Nanobody mutations against a Micrococcales YCII-related domain-containing protein

A loop proline stands out on this YCII-related domain-containing protein from Micrococcales, its ring met by side chains from both CDR1 and CDR3 of the starting nanobody. All structures and binding effects here are inferred by computation, not observed in experiments.

Target: MIAVIASFTDDPARLELRPRHRERLVELHEQGLVVAAGPFGDQSGSLVLFDTDDLDEVRAAIDADPYYSAPGVTVETIQPWSIIAGAIG

Starting nanobody: QVQLQESGGGLVQAGGSLRLSCAASGFISSLAFVGWYRQAPGKEREFVAAIFRDGSLYYADSVKGRFTISRDNAKNTVYLQMNSLKPEDTAVYYCAAVQRRGLPNTTYWGQGTQVTVSS

Backbone model:
């Protein structure tokens, strides 16, 4: 799995683009590429977990999403991640 | 570094039209996002419209159908055609661009151009 963490700043473009972004996340989940996605509890950023080991596939998904290109959204982390304890899904 | 310069603002009567320009230094076609924002006195800045690198467009609901964003790569310029203007459109309009070169991305802002719509 690959974890993507974004941080948010106060910019209206983020909120205007968020509905389309959320629809895209649901589509990617239905296709099996996204395991789970959601904002942090304080709304300072988000986590998306991708069900792939291919970093280029994850980067392509980010580049195709207008949300990640808007002011107010910064991709901070793209890193391989593994479950040691627990289960997702 | 990307520098942005807005132009085309002014005074117009309600129902009129204006065309704003945002000229960029460097290759505007390589920018992930170029967009327009506006801020009226005493109000929060709001997002108006954007064009993305792939040519996809976004409009805020308040301007949809009245405003059109476009890009001229040869002139390194993004335009905002504003039709059927209302007094509520009165604001300083800002151009912003995002350059995505890895992590983190960089946002650039213009200085703004005043649009005043009289009733």
């Amino acid at each position: 799995m690959i974890a993507v963490i974004a941080s948010f700043t106060d910019d209206p473009a983020r909120l205007e683009l968020r509905p389309r972004h959320r629809e895209r996340l649901v589509e990617l989940h239905e296709q099996g590429l996204v395991v789970a996605a959601g904002p942090f509890g304080d709304q300072s950023g988000s986590l998306v977990l991708f069900d792939t080991d291919d970093l280029d596939e994850v980067r392509a998904a980010i580049d195709a999403d207008p949300y990640y290109s808007a002011p107010g959204v910064t991709v901070e982390t793209i890193q391989p991640w593994s479950i040691i304890a627990g289960a997702i899904g | 570094q990307v520098q942005l310069q807005e132009s085309g603002g002014g005074l117009v009567q309600a129902g009129g039209s204006l065309r704003l320009s945002c000229a960029a230094s460097g290759f505007i076609s390589s920018l992930a996002f170029v967009g327009w924002y506006r801020q009226a006195p005493g109000k929060e800045r709001e997002f108006v419209a954007a064009i993305f690198r792939d040519g996809s467009l976004y409009y805020a609901d308040s301007v949809k159908g009245r405003f059109t964003i476009s890009r001229d790569n040869a002139k390194n310029t993004v335009y905002l055609q504003m039709n059927s203007l209302k007094p509520e459109d009165t604001a300083v309009y800002y151009c912003a661009a995002v350059q995505r070169r890895g992590l983190p991305n960089t946002t650039y802002w213009g200085q703004g151009t005043q649009v005043t719509v009289s009733s």

Residues are numbered sequentially along each chain, not by an antibody scheme. Every mutation is in the nanobody, and each round is compared with the template, the best design so far.

1. Q: What does V98L do? A: It is predicted to be damaging. In CDR3, V98 rests against target S69 and P71. With leucine the model finds no reliable placement for the nanobody, perhaps because the larger side chain crowds this loop.

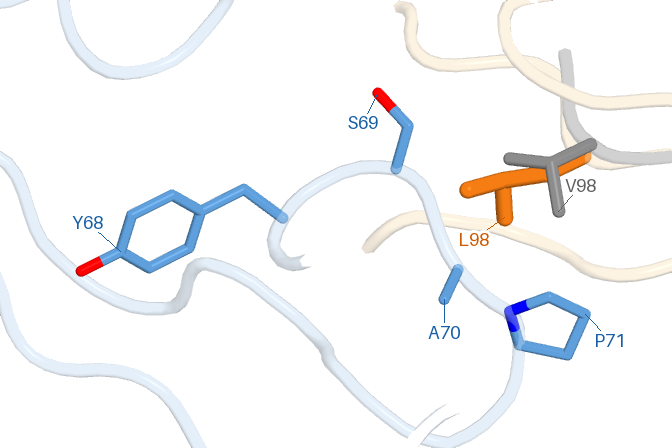
V98L beside target Y68, S69, A70 and P71, with the old side chain gray, the new one orange and target residues blue. In every panel, a dashed line is a polar contact in that particular model; the text follows the consensus of the predictions, so the two can differ.

2. Q: How does F33S+T107R fare? A: It comes out behind in the prediction. F33 in CDR1 covers target S69, A70 and P71, while T107 in CDR3 also meets that proline. No convincing complex emerges, and either the lost ring or the bulky new charge could be responsible.

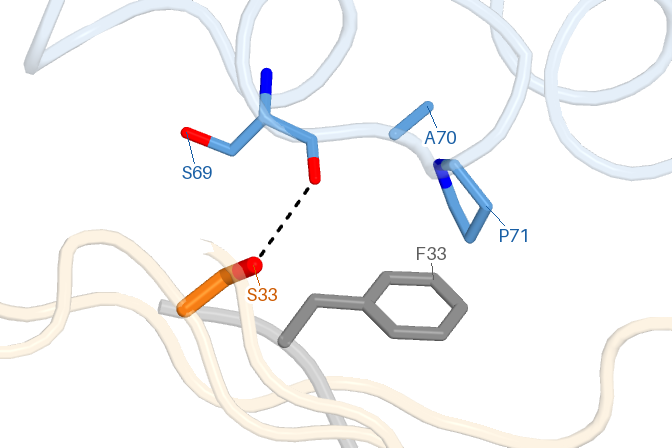
F33S beside target S69, A70 and P71.

3. Q: What about A32G? A: Predicted binding is reduced. A32 only grazes target S69, so contacts explain little, and the variant's placement is uncertain. Glycine may loosen CDR1 next to F33.

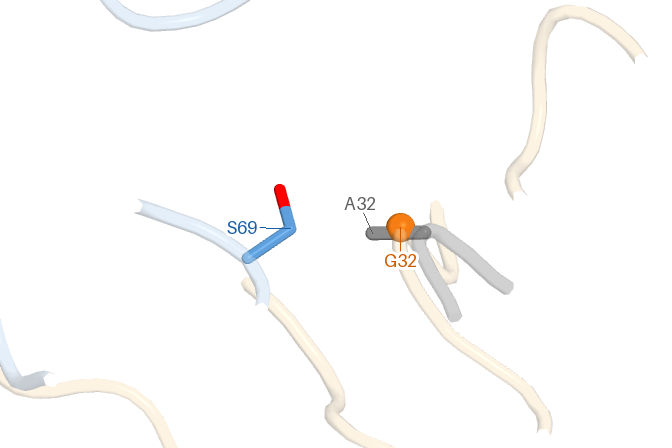
A32G near target S69.

4. Q: What follows from N105W? A: The variant is less likely to bind, by the model. N105 in CDR3 lightly brushes target Y68, V73 and T74. Tryptophan may be too large here, though there is no dependable structure to confirm it.

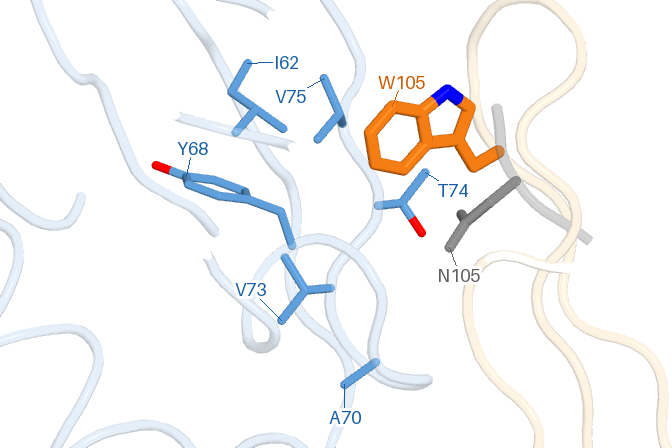
N105W with target Y68, V73, T74 and their neighbours.

5. Q: What does F33M+R100K do? A: It is expected to give a weaker binder. F33 loses its ring over the target loop, while lysine replaces the CDR3 arginine that forms a salt bridge with target D63 and a hydrogen bond to the target Y68 backbone. The complex is unresolved, and this round cannot separate the two effects.

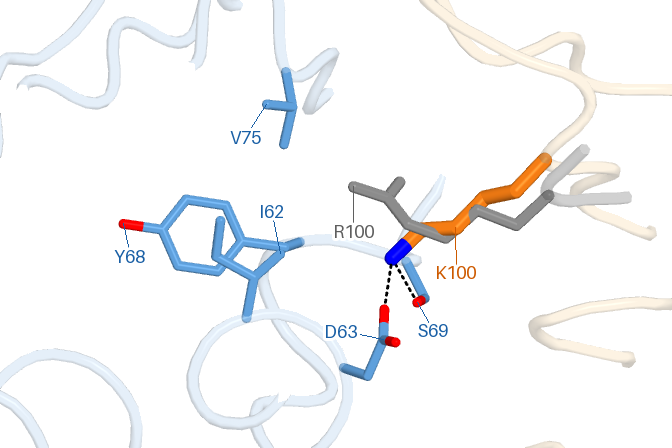
R100K near target D63, Y68 and S69.

6. Q: And R100K alone? A: It is predicted to be tolerated, without displacing the template. Lysine keeps the salt bridge to target D63 and trades the backbone bond for a hydrogen bond and packing with target S69. Nanobody Y58 also reaches target R20. Either positive side chain seems adequate, which points to F33M as the problem in round 5.

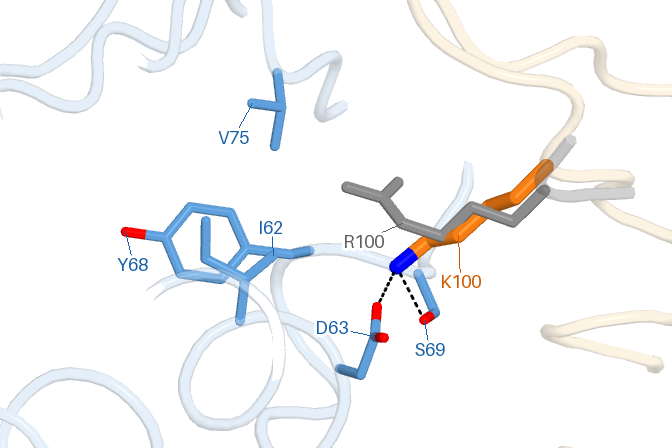
R100K with target I62, D63, Y68, S69 and V75.

7. Q: How does L57F fare? A: Predicted binding is improved, and F57 enters the template. Neither side chain at this CDR2 position touches the target consistently, so contacts do not explain the gain.

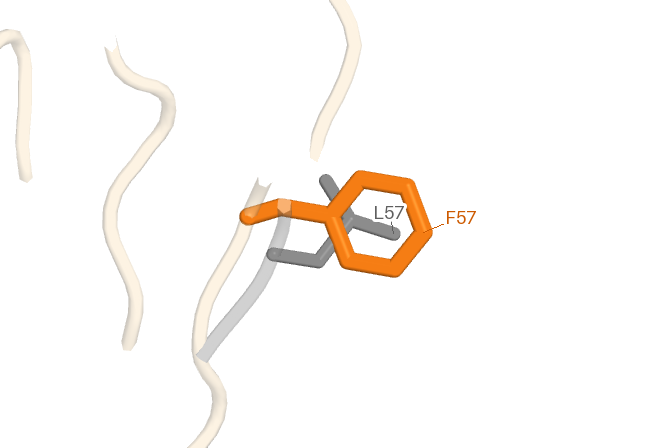
L57F, with no target residue close enough to draw.

8. Q: What happens with F52M? A: It is predicted to be severely damaging. The CDR2 ring of F52 lies against target L17 and P66, both in helices. Methionine yields no trustworthy complex, suggesting that a flexible hydrophobic chain cannot replace a broad, rigid face.

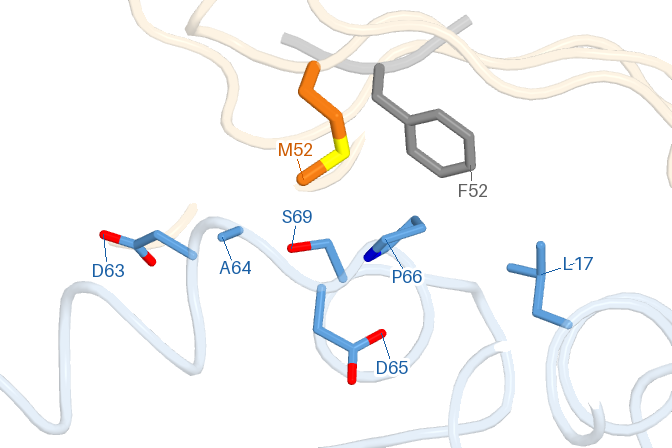
F52M near target L17, P66 and S69.

9. Q: What about Y58H+R101E? A: The pair comes out ahead in the prediction, and both mutations join the template. In CDR2, histidine keeps tyrosine's hydrogen bond to the target E16 side chain and its contact with target L17, but drops the backbone bond and packing at E16. CDR3 position 101 has no lasting contact before or after, while nanobody N105 now meets target T74. This round alone credits neither mutation.

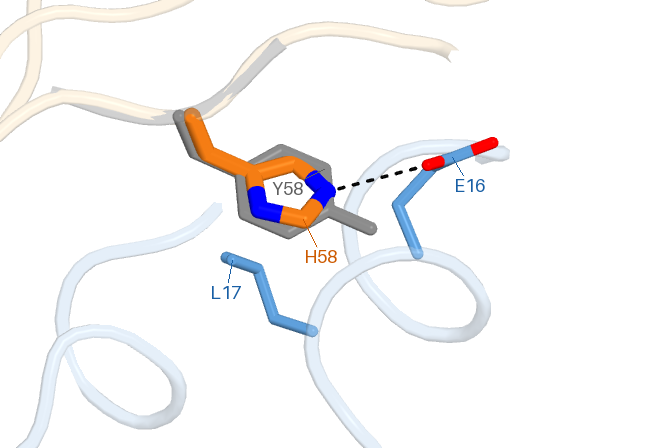
Y58H beside target E16 and L17.

10. Q: What does the reversal H58Y do? A: Predicted binding is reduced, so H58 stays. Tyrosine regains the backbone bond and packing at target E16, so the contacts do not account for the loss. With nanobody E101 held constant, the model prefers histidine, possibly for its smaller, more polar ring.

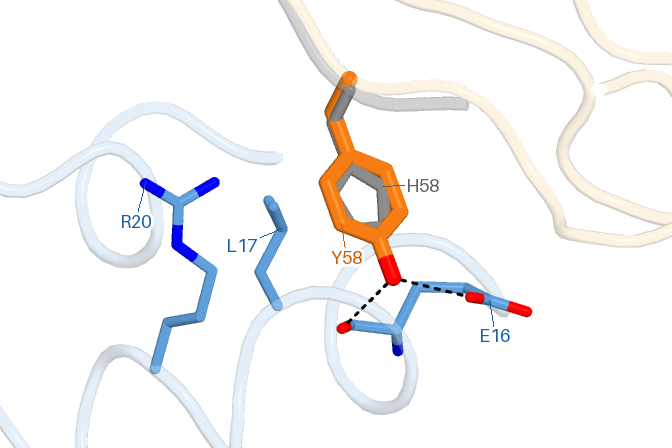
H58Y beside target E16, L17 and R20.

11. Q: How does F52M fare on this template? A: It comes out far behind in the prediction. Methionine holds target P66 but loses L17. Nanobody Y37 gains contact with target A13 and P71, H58 meets target P66 but loses its bond to target E16, and N105 leaves target T74. The ring may therefore help position the whole interface.

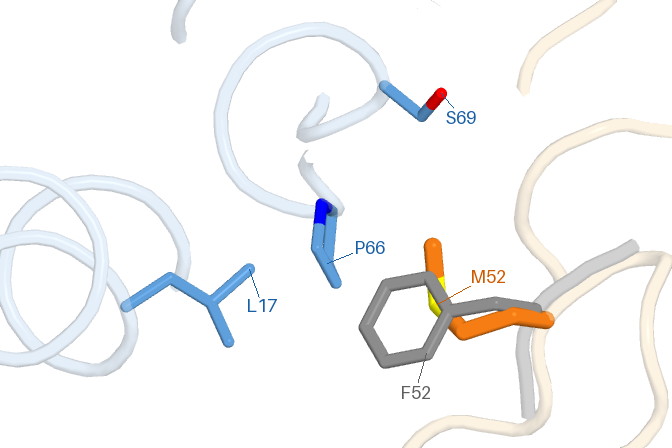
F52M with target L17, P66 and S69.

12. Q: What follows from F33V+L103F? A: The variant is much less likely to bind, by the model. In the template, F33 spans target A13, S69, A70 and P71, and L103 in CDR3 touches target strand residues V75 and T77. With no reliable complex, either shrinking the first or enlarging the second could be the cause.

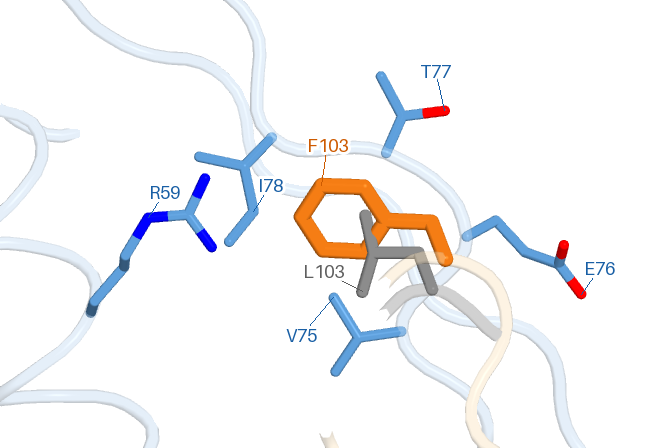
L103F near target V75, E76, T77 and I78.

13. Q: What does F52I+V98K do? A: Predicted binding is sharply reduced, and no clear binding mode remains. The pair removes the ring from target L17 and P66 and puts a charge where valine meets target P71. Both plausibly disturb nonpolar packing, but neither is isolated.

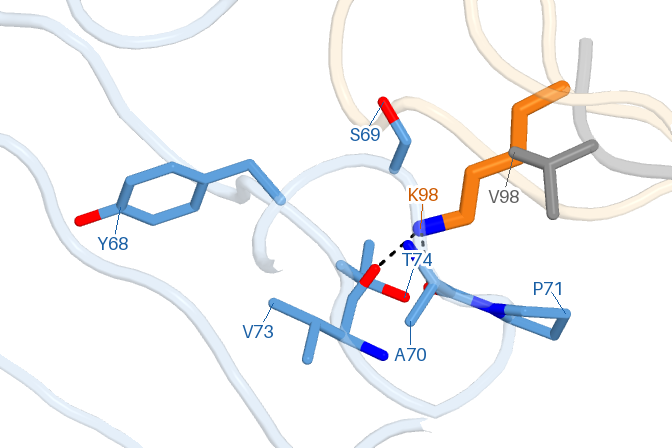
V98K near target S69, A70 and P71.

14. Q: What about F33L? A: A much weaker binder is expected. The model cannot place this variant with confidence. Leucine is hydrophobic, but probably lacks the flat surface that lets F33 bridge target A13 and the P71 loop.

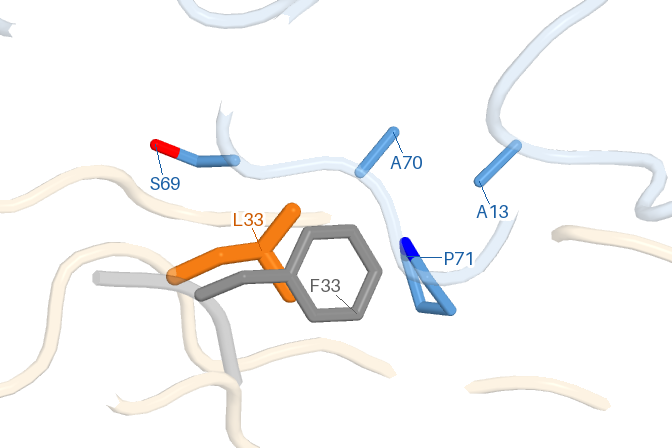
F33L with target A13, S69, A70 and P71.

15. Q: And L103F alone? A: Predicted binding is essentially unchanged, and the template keeps leucine. Phenylalanine gives up steady contact with target V75 and T77, and nanobody N105 slips off target T74. These contacts appear dispensable, making F33V the likely culprit in round 12.

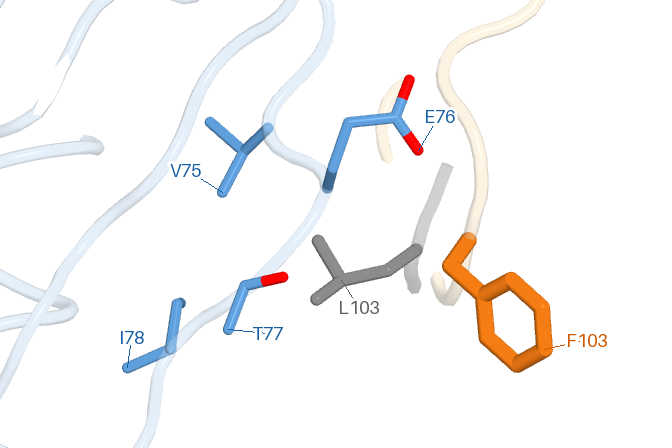
L103F with target V75, E76, T77 and I78.

16. Q: How does F52L+L103D fare? A: It is predicted to be very damaging, with no credible complex. Losing the ring against target L17 and P66 would fit the other F52 results. However, aspartate beside nonpolar target V75 may carry its own cost.

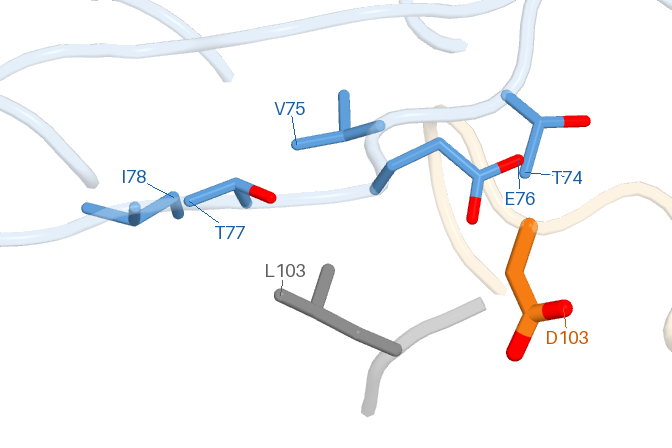
L103D, laid onto the earlier design's pose, near target T74 through I78.

17. Q: What does F33M do by itself? A: Predicted binding is greatly reduced. Methionine keeps target S69 and P71 but misses A13 and A70, and a new contact from nanobody F52 to target S69 does not compensate. The ring's breadth again seems important.

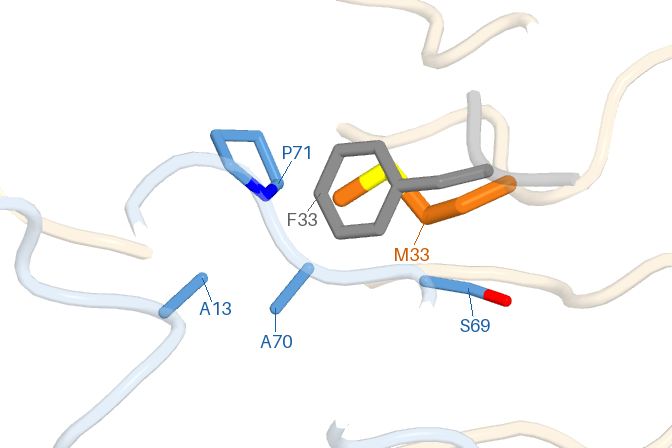
F33M with target A13, S69, A70 and P71.

18. Q: What happens with P104T? A: It is predicted to be advantageous and is carried forward. The CDR3 proline only skims target T74, V75 and E76, and threonine makes no persistent contact. Its neighbour N105, however, exchanges packing against target T74 for a hydrogen bond to the target Y68 backbone. Removing proline's constraint may let the loop settle differently.

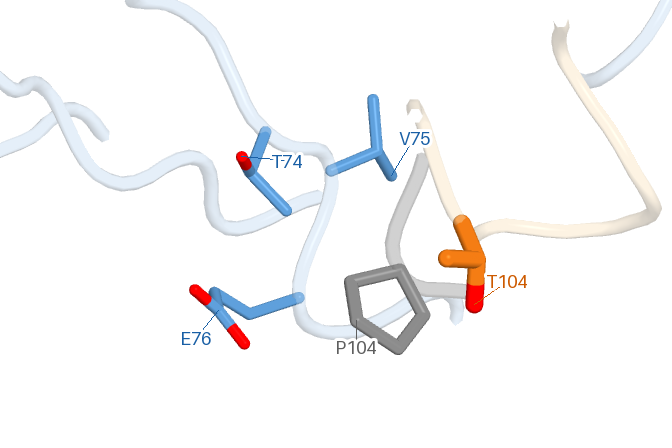
P104T near target T74, V75 and E76.

19. Q: What about F33L+L103V? A: It falls far behind in the prediction. Valine preserves the L103 contacts with target V75 and I78, whereas L33 retains only target S69, losing A13, A70 and P71. Together with round 14, this suggests that F33L is the main cause.

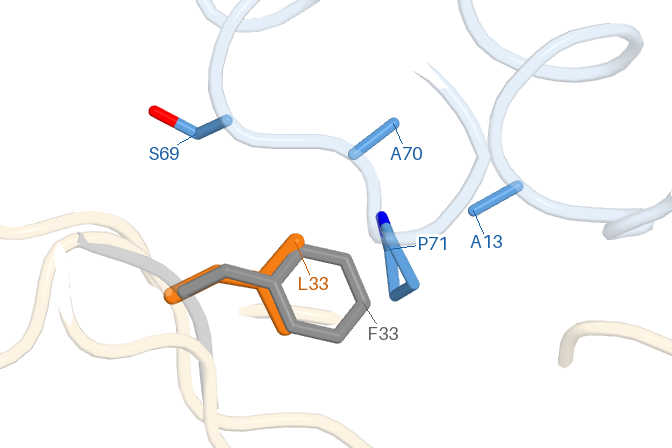
F33L near target A13, S69, A70 and P71.

The best design is the round 18 template, carrying L57F+Y58H+R101E+P104T. It is predicted to bind far better than the starting nanobody, with moderate confidence in the modelled interface.

Final nanobody: QVQLQESGGGLVQAGGSLRLSCAASGFISSLAFVGWYRQAPGKEREFVAAIFRDGSFHYADSVKGRFTISRDNAKNTVYLQMNSLKPEDTAVYYCAAVQREGLTNTTYWGQGTQVTVSS

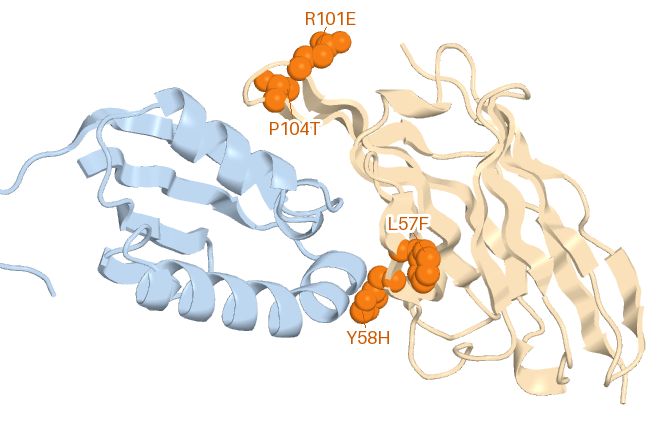
The whole final complex, with the target pale blue, the nanobody pale orange and side chains that differ from the start as orange spheres.

For this target, the predictions favor two phenylalanines: F33 across target A13 and the P71 loop, and F52 against target L17 and P66. They also favor compact V98 beside target P71, histidine over tyrosine at position 58 beside target E16, and either arginine or lysine at position 100 facing target D63. Framework Y37 and F47 cover the target stretch from D11 to E16, although neither is varied, and T107 adds a contact with target P71.

Around this core, the predictions favor F57 and T104, neither in steady contact, with N105 hydrogen bonding to the backbone of target Y68 and V73. Position 103 accepts leucine or phenylalanine, and the separate value of E101 is unknown. By the model, the changes to avoid are glycine at 32, larger side chains at 98, tryptophan at 105 and, above all, loss of the aromatic ring at 33 or 52.